# Nanobody mutations against methionine aminopeptidase

Target, methionine aminopeptidase from Pseudomonadota: MAITIKTPEEIEKMRVAGQLAAEVLEMITPHVQEGITTDELNSICHDYIVHKQQAIPAPLNYNGFPKSICTSINHVVCHGIPGKRALKNGDIINIDVTVIKDGYHGDTSKMFLLAHHLLKQSTLSRLPTNACLLELTW

Starting nanobody, numbered sequentially along the chain: EVQLVESGGGVVQPGGSLRLSCVASRISVSKLSIAWYRQTPGNQRDWLATITVDGDINYADSVKGRFTVSRDNAKNTVYLQMNSLRPEDTALYYCRDNYRPYWGQGTLVTVSS

Modelled complex:
């Protein structure tokens, strides 16, 4: 196992990439509601990453992953594939965003609860970026 | 700026039918993902149905089989056909673009004998 020493410039690029991933989650938040499909969330995020941020959605084509974000609904732990299912009342969805900017990865995720309660997504804290582990050895 | 206007609400008797319209401006409705919602006083909006850009259709279980969504590109309109209406369908009905999550004024449907 090799440990690399990062320069101040590399650390700043890592910080910028992380900020870009967080900005995707801020952008998508008002779209996360009943009736939107996870494919539609993917399309909105994809367009934002590629056209607005001029960055690369890291999941796309990684080990054959066919979409630009991961969407994990309810019992799905991570790496959920966006699809045609519309979000419904009572769903819990994790949206995991990884972008590549200037060769550096930024990774962050946010959990949303779709419920008719005072506990809307505005009161939920964001999950740590490493909560969606790539356990492809499964 | 895309605008969606709901219309077609009114008063109908139980068992009746009504067709709501969601008219789009400034963009072809074929490029929109339109979702229908309804709201009763004191409650949050409930999702009813979605027709996506690709034409995939999803219904909430509460209206599946009674409500049908369709799109007419020539009139730049998405319709919600509501059949077998019940008093509990009384609500303010909204359409919304999933890509631009804004609420319009809605159209009122009253199901009453």
């Amino acid at each position: 196992m090799a440990i690399t020493i990062k320069t101040p410039e590399e650390i700043e690029k890592m910080r910028v990439a992380g900020q870009l991933a967080a900005e995707v989650l801020e952008m998508i938040t008002p779209h996360v509601q009943e009736g939107i499909t996870t494919d539609e969330l993917n399309s909105i995020c994809h367009d934002y990453i590629v056209h607005k941020q001029q960055a690369i959605p890291a999941p796309l084509n990684y080990n054959g992953f066919p979409k630009s974000i991961c969407t994990s609904i309810n019992h799905v732990v991570c790496h959920g594939i966006p699809g045609k299912r519309a979000l419904k009342n009572g769903d819990i969805i994790n949206i995991d965003v990884t972008v590549i900017k200037d060769g550096y990865h930024g990774d962050t995720s946010k959990m949303f609860l779709l419920a008719h309660h005072l506990l809307k997504q505005s009161t939920l804290s964001r999950l740590p970026t490493n909560a969606c582990l790539l356990e492809l050895t499964w | 700026e895309v605008q969606l206007v709901e219309s077609g609400g009114g008063v109908v008797q139980p068992g009746g039918s009504l067709r709501l319209s969601c008219v789009a401006s400034r963009i072809s409705v074929s490029k929109l993902s339109i979702a229908w919602y309804r709201q009763t006083p004191g409650n949050q909006r409930d999702w009813l149905a979605t027709i996506t850009v690709d034409g995939d259709i999803n219904y909430a279980d509460s209206v599946k089989g009674r409500f049908t969504v369709s799109r007419d590109n020539a009139k730049n309109t998405v319709y919600l056909q509501m059949n077998s209406l019940r008093p509990e369908d009384t609500a303010l009905y909204y359409c919304r673009d999933n890509y631009r999550p804004y609420w319009g004024q809605g159209t009122l449907v009253t199901v009453s004998s």

All structures and binding outcomes described here are computed, not measured.

## Step 1: N98Y

When N98Y is modeled, the complex is strongly destabilized relative to the starting design, which is the first reference. Binder N98, in CDR3, hydrogen bonds to the backbone of target G35 and to target E40, and rests against target I36. The tyrosine variant cannot be placed reliably on the target, so its contacts are unknown. A large ring may simply be a poor substitute for a compact amide this close to the target backbone.

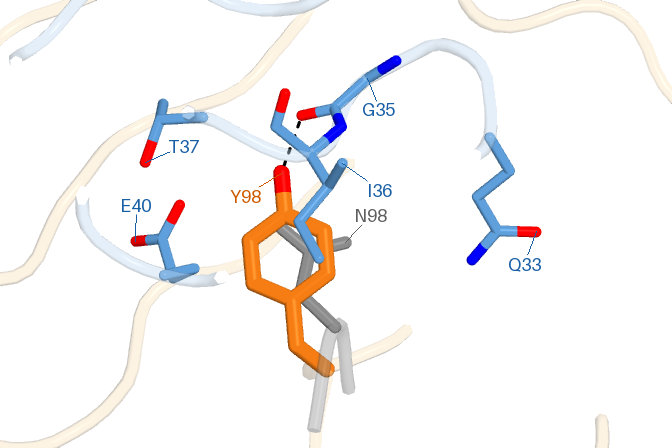
N98Y near target Q33, G35, I36, T37 and E40, with the old side chain in gray, the new one in orange and target residues in blue. Here and below, any dashes link polar atoms that lie close in one sampled model; the text goes by what most predictions agree on, which may be fewer bonds.

## Step 2: N98D

Carrying N98D, the modeled complex appears far less stable than the reference, and no dependable binding arrangement emerges. Aspartate is about the size of asparagine, so bulk cannot be the whole story at this position. It lacks the amide's hydrogen bond donor and would bring a negative charge near target E40, which suggests that the site needs the right polar chemistry as well as the right shape.

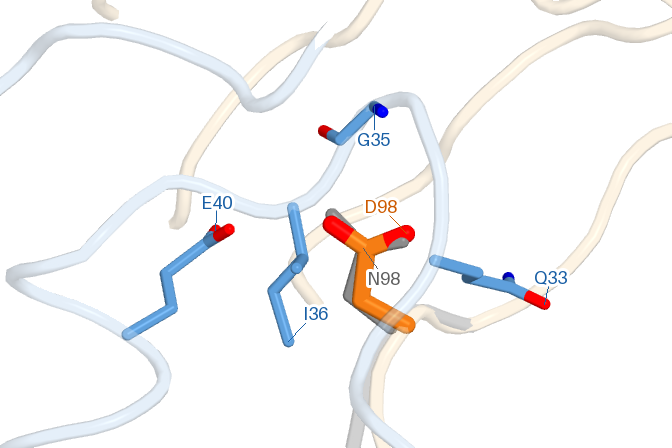
N98D overlaid on the reference pose, with target Q33, G35, I36 and E40.

## Step 3: S33D and N98D

Predicted affinity following S33D and N98D turns out much lower than that of the reference. Binder S33, in CDR1, and binder N98 both hydrogen bond to target E40. The variant has no trustworthy pose, but surrounding a glutamate with aspartates is likely to cause repulsion. Since N98D is already very costly alone, the step says little about S33D itself.

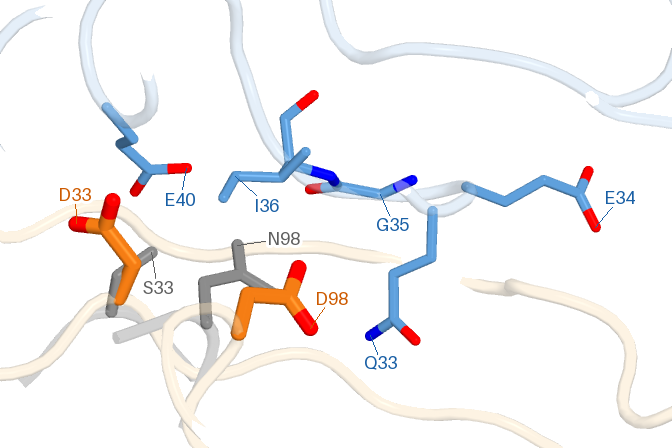
S33D and N98D overlaid on the reference pose, with target Q33, E34, G35, I36 and E40.

## Step 4: N58F and R100I

The predicted effect of N58F and R100I on binding, judged against the reference, is a large reduction. Binder N58, in CDR2, hydrogen bonds to the backbone of target K84 and lies against target A86, while binder R100, in CDR3, has no lasting contact. Phenylalanine cannot supply that hydrogen bond, making N58F a plausible cause. However, the variant's placement is uncertain and neither mutation is tested alone.

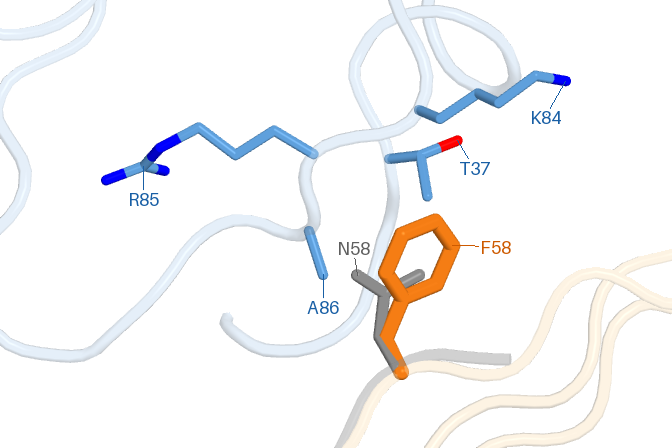
N58F overlaid on the reference pose, with target T37, K84, R85 and A86.

## Step 5: P101L

Versus the reference, the P101L variant is predicted to bind better. Binder P101, in CDR3, only grazes target P30 and H31, whereas leucine settles against both. Its longer nonpolar side chain probably fills space that proline cannot reach. Elsewhere, binder framework residue Q44 gains a hydrogen bond to the backbone of target H116. P101L is carried forward in the new reference.

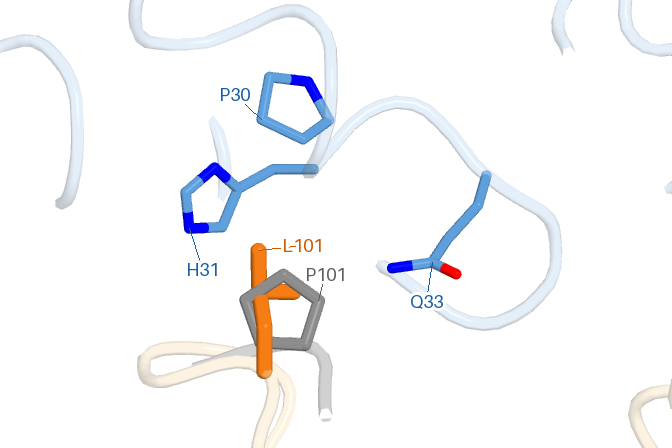
P101L with target P30, H31 and Q33.

## Step 6: T50E and L101K

When T50E and L101K are modeled together, the complex is greatly destabilized relative to the reference. Binder T50, in CDR2, hydrogen bonds to the backbone of target G35, and binder L101 covers target P30 and H31. Both become long, charged residues, which may be costly to bury in these places. No reliable pose is available to confirm this, and the two effects cannot be separated. The reference keeps T50 and L101.

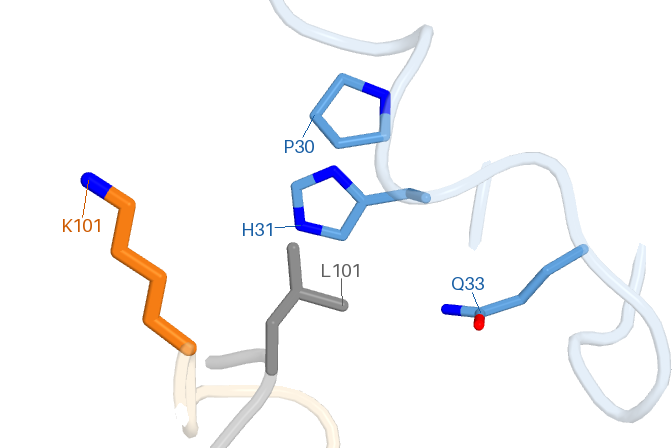
L101K overlaid on the reference pose, with target P30, H31 and Q33.

## Step 7: D56P

Carrying D56P, the computed complex appears much less stable than the reference. Binder D56, in CDR2, lies against target K84 and forms a salt bridge with it. Proline still touches the lysine but offers no charge. Binder T52 also loses its contact with target E40, and binder D61 its salt bridge to target K88.

The mutation does remove a negative charge from the vicinity of target D39, but any relief seems to be outweighed by the lost pairing with K84. Proline may also constrain the loop unfavorably.

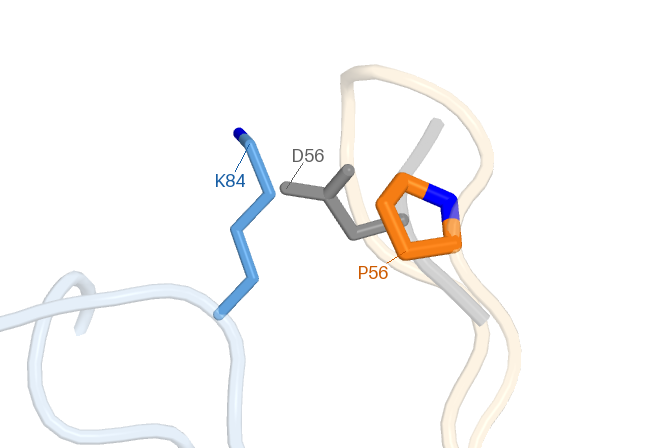
D56P with target K84.

## Step 8: S33Q

Predicted affinity following S33Q turns out higher than that of the reference. Binder S33 hydrogen bonds only to target E40. Glutamine gives up that bond but reaches target T37, hydrogen bonding to its backbone and side chain while lying against both T37 and E40. A longer, neutral side chain that can donate and accept hydrogen bonds appears to suit this polar patch.

The gain comes even though binder D97 now sits near the like-charged target E40. The contacts of binder T52 with target E40 and of binder D61 with target K88 disappear here too, so their loss is unlikely to explain step 7 by itself. S33Q joins P101L in the reference.

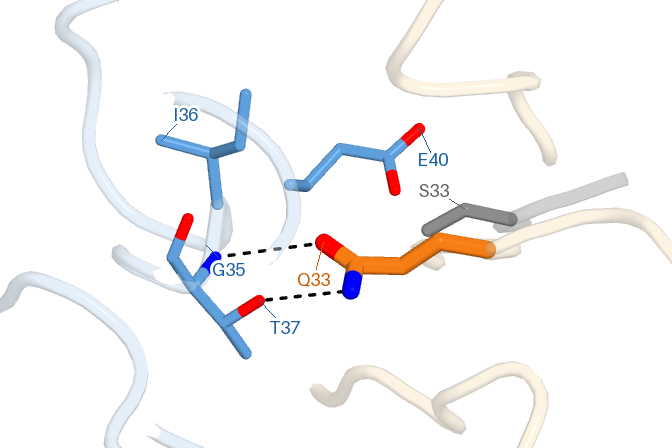
S33Q with target G35, I36, T37 and E40.

## Step 9: R96T and Y99V

Judged against the reference, the computed effect of R96T and Y99V on binding is a large reduction. In CDR3, binder R96 hydrogen bonds to target Q33. Binder Y99 leans on target I44 and hydrogen bonds to target D47, while its backbone bonds to target H31. The shorter replacements probably cannot span the same distances, although the variant's position is too uncertain to show this or to apportion the loss. Neither mutation is kept.

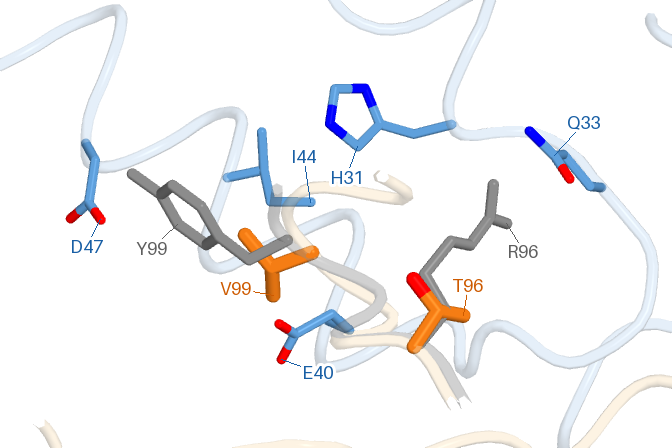
R96T and Y99V overlaid on the reference pose, with target H31, Q33, E40, I44 and D47.

## Step 10: V29S and K31I

Versus the reference, the variant with V29S and K31I is expected to bind better. Neither CDR1 position makes a persistent contact with the target before or after mutation, so direct contacts do not explain the gain. Binder D97 is no longer close to target E40, which could reflect an indirect adjustment of the loops that eases repulsion. Neither mutation can be credited alone, and both enter the reference alongside S33Q and P101L.

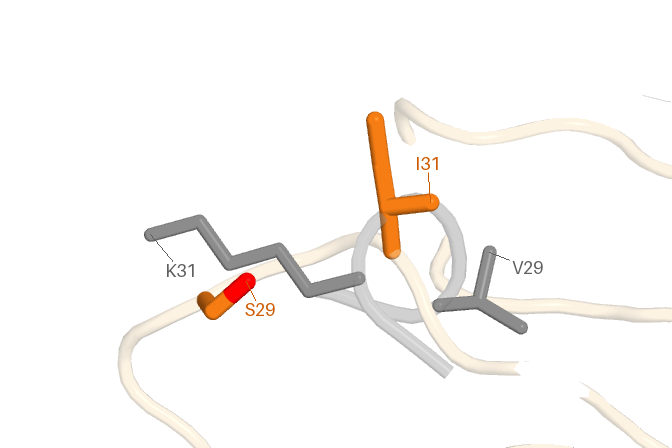
V29S and K31I, with the previous binder overlaid on the new pose and no target residue near enough to be drawn.

## Step 11: N98Y

When N98Y is modeled in the updated reference, the complex is strongly destabilized, as in step 1. Binder N98 here hydrogen bonds to the backbone of target G35 and touches target I36. Tyrosine lies against target Q33, G35 and I36 and bonds instead to the backbone of target E34 and I36.

Despite these new contacts, the nanobody shifts, and binder N58 loses its hydrogen bond to the backbone of target A86. The ring seems to be accommodated only at the expense of the wider fit, and N98 stays.

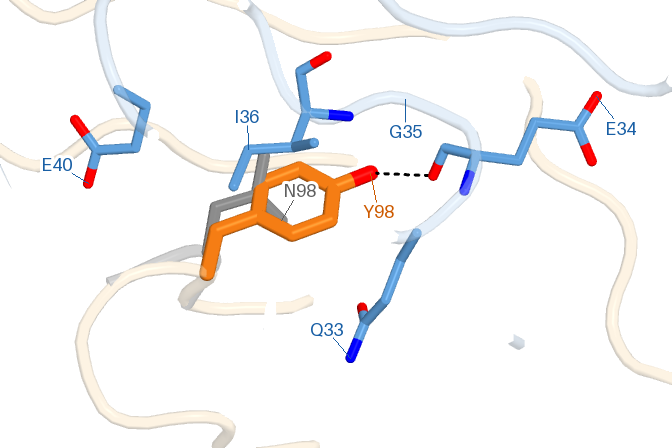
N98Y with target Q33, E34, G35, I36 and E40.

## Step 12: D56T

Carrying D56T, the modeled complex appears far less stable than the reference. Threonine stays against target K84 but replaces the salt bridge with a hydrogen bond. The nanobody moves, and binder Q33 loses its hydrogen bonds and close contact with target T37. Binder T52 gains a contact with target E40, and binder N98 a hydrogen bond to it, without making up the difference. Both neutral replacements of D56 retain contact with K84 yet fare badly, which points to the negative charge as the important feature.

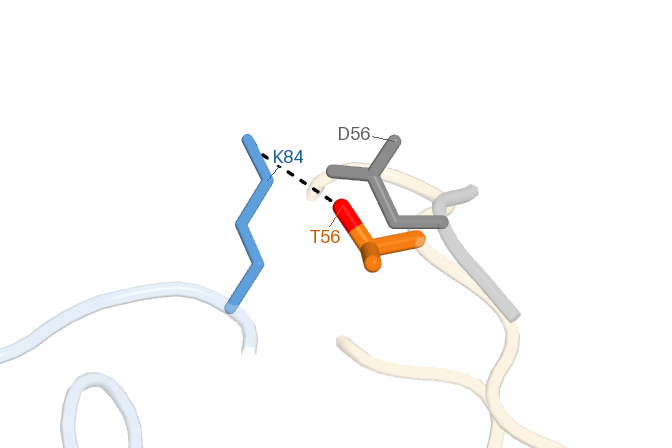
D56T with target K84.

## Step 13: T52Q

Computed affinity following T52Q turns out lower than that of the reference. Binder T52, in CDR2, only brushes target T37. Glutamine fits against target T37 and K84 and hydrogen bonds to the K84 backbone. However, the pose changes, and close packing is lost between binder Q33 and target T37, and between binder Q44 and target H117. The longer side chain may compete with binder Q33 for room around T37, and the reference keeps T52.

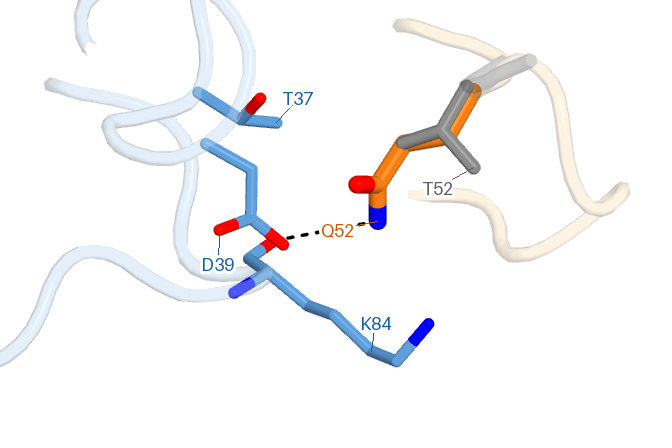
T52Q with target T37, D39 and K84.

## Step 14: Y99I

The predicted effect of Y99I on binding, judged against the reference, is a large reduction. Isoleucine preserves the binder backbone's hydrogen bond to target H31 and the contacts with target E40 and I44, but it cannot reproduce tyrosine's hydrogen bond to target D47. As the nanobody repositions, binder Q33 no longer rests against target T37, and binder N98 loses its bond to the backbone of target G35. Nonpolar contact alone thus seems insufficient at position 99, consistent with the valine variant in step 9.

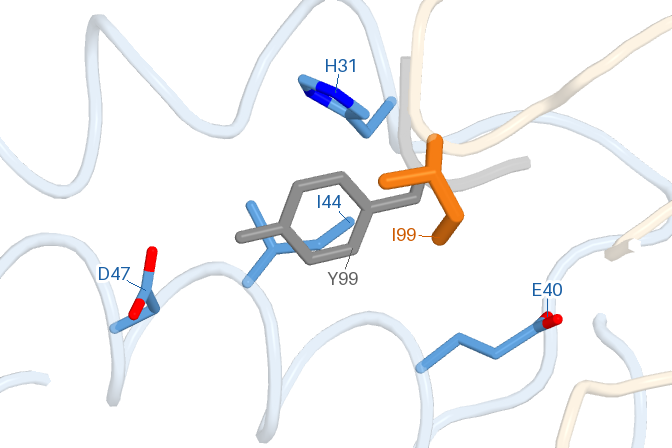
Y99I with target H31, E40, I44 and D47.

## Step 15: T50V and N98H

Versus the reference, the variant with T50V and N98H is predicted to bind much worse. Binder T50 and N98 both hydrogen bond to the backbone of target G35. Valine keeps threonine's shape without its hydroxyl, and histidine is bulkier than asparagine, with differently placed polar atoms. The pair may therefore undo the hold on G35, but the variant gives no credible pose and the contribution of each mutation is unknown. Neither is kept.

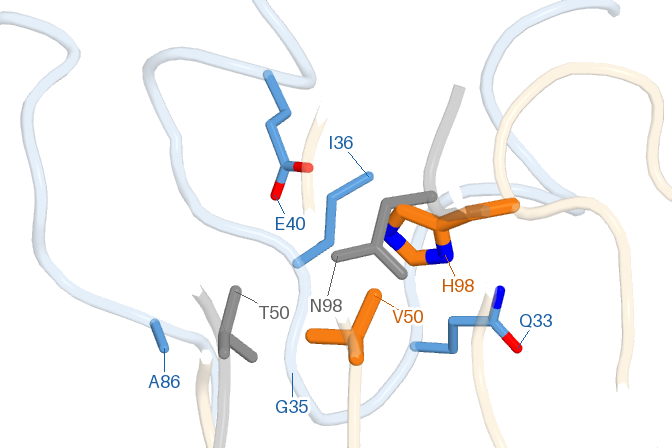
T50V and N98H with target Q33, G35, I36, E40 and A86.

## Final design

The best design overall carries V29S, K31I, S33Q and P101L. It is predicted to bind far better than the starting nanobody, and its interface is modeled with confidence.

Final sequence: EVQLVESGGGVVQPGGSLRLSCVASRISSSILQIAWYRQTPGNQRDWLATITVDGDINYADSVKGRFTVSRDNAKNTVYLQMNSLRPEDTALYYCRDNYRLYWGQGTLVTVSS

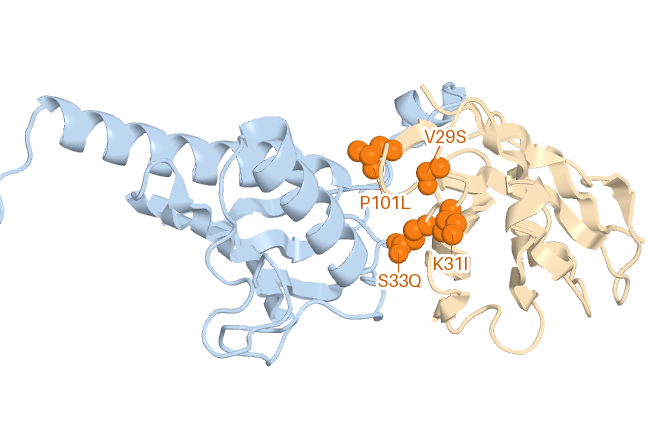
The whole final complex, with the target in pale blue, the binder in pale orange and side chains that differ from the start as orange spheres.

## What the predictions favor

The predictions favor a binder that grips the target loop from Q33 to T37 with well-placed hydrogen bonds, many of them to its backbone. On the binder, this means a small hydroxyl side chain at 50 and asparagine at 98 for target G35, glutamine at 33 for target T37, and arginine at 96 for target Q33. At the neighboring target loop, they favor a negative charge at binder position 56 to pair with K84, and an amide at 58 for the backbone of K84 and A86. The evidence for binder positions 50, 58 and 96 is less direct, since each is mutated only alongside another residue.

Against the target helices, the favored binder residues are tyrosine at 99, which combines contact with target E40 and I44 with a hydrogen bond to D47, and nonpolar leucine at 101 over target P30 and H31. The binder framework also takes part, although no step tests these positions: Y37 bonds to the backbone of target E34, W47 lies across target E34, G35, A86 and K88, and Q44 engages target H116 and H117. Binder S29 and I31 are favored as a pair without steady contacts of their own.

The predictions argue against a ring or an acid at binder position 98, a neutral residue at 56, a short aliphatic side chain at 99 and a longer side chain such as glutamine at 52. Added local contact appears to help when the main anchors stay in place, and to hurt when it shifts the nanobody and loosens them.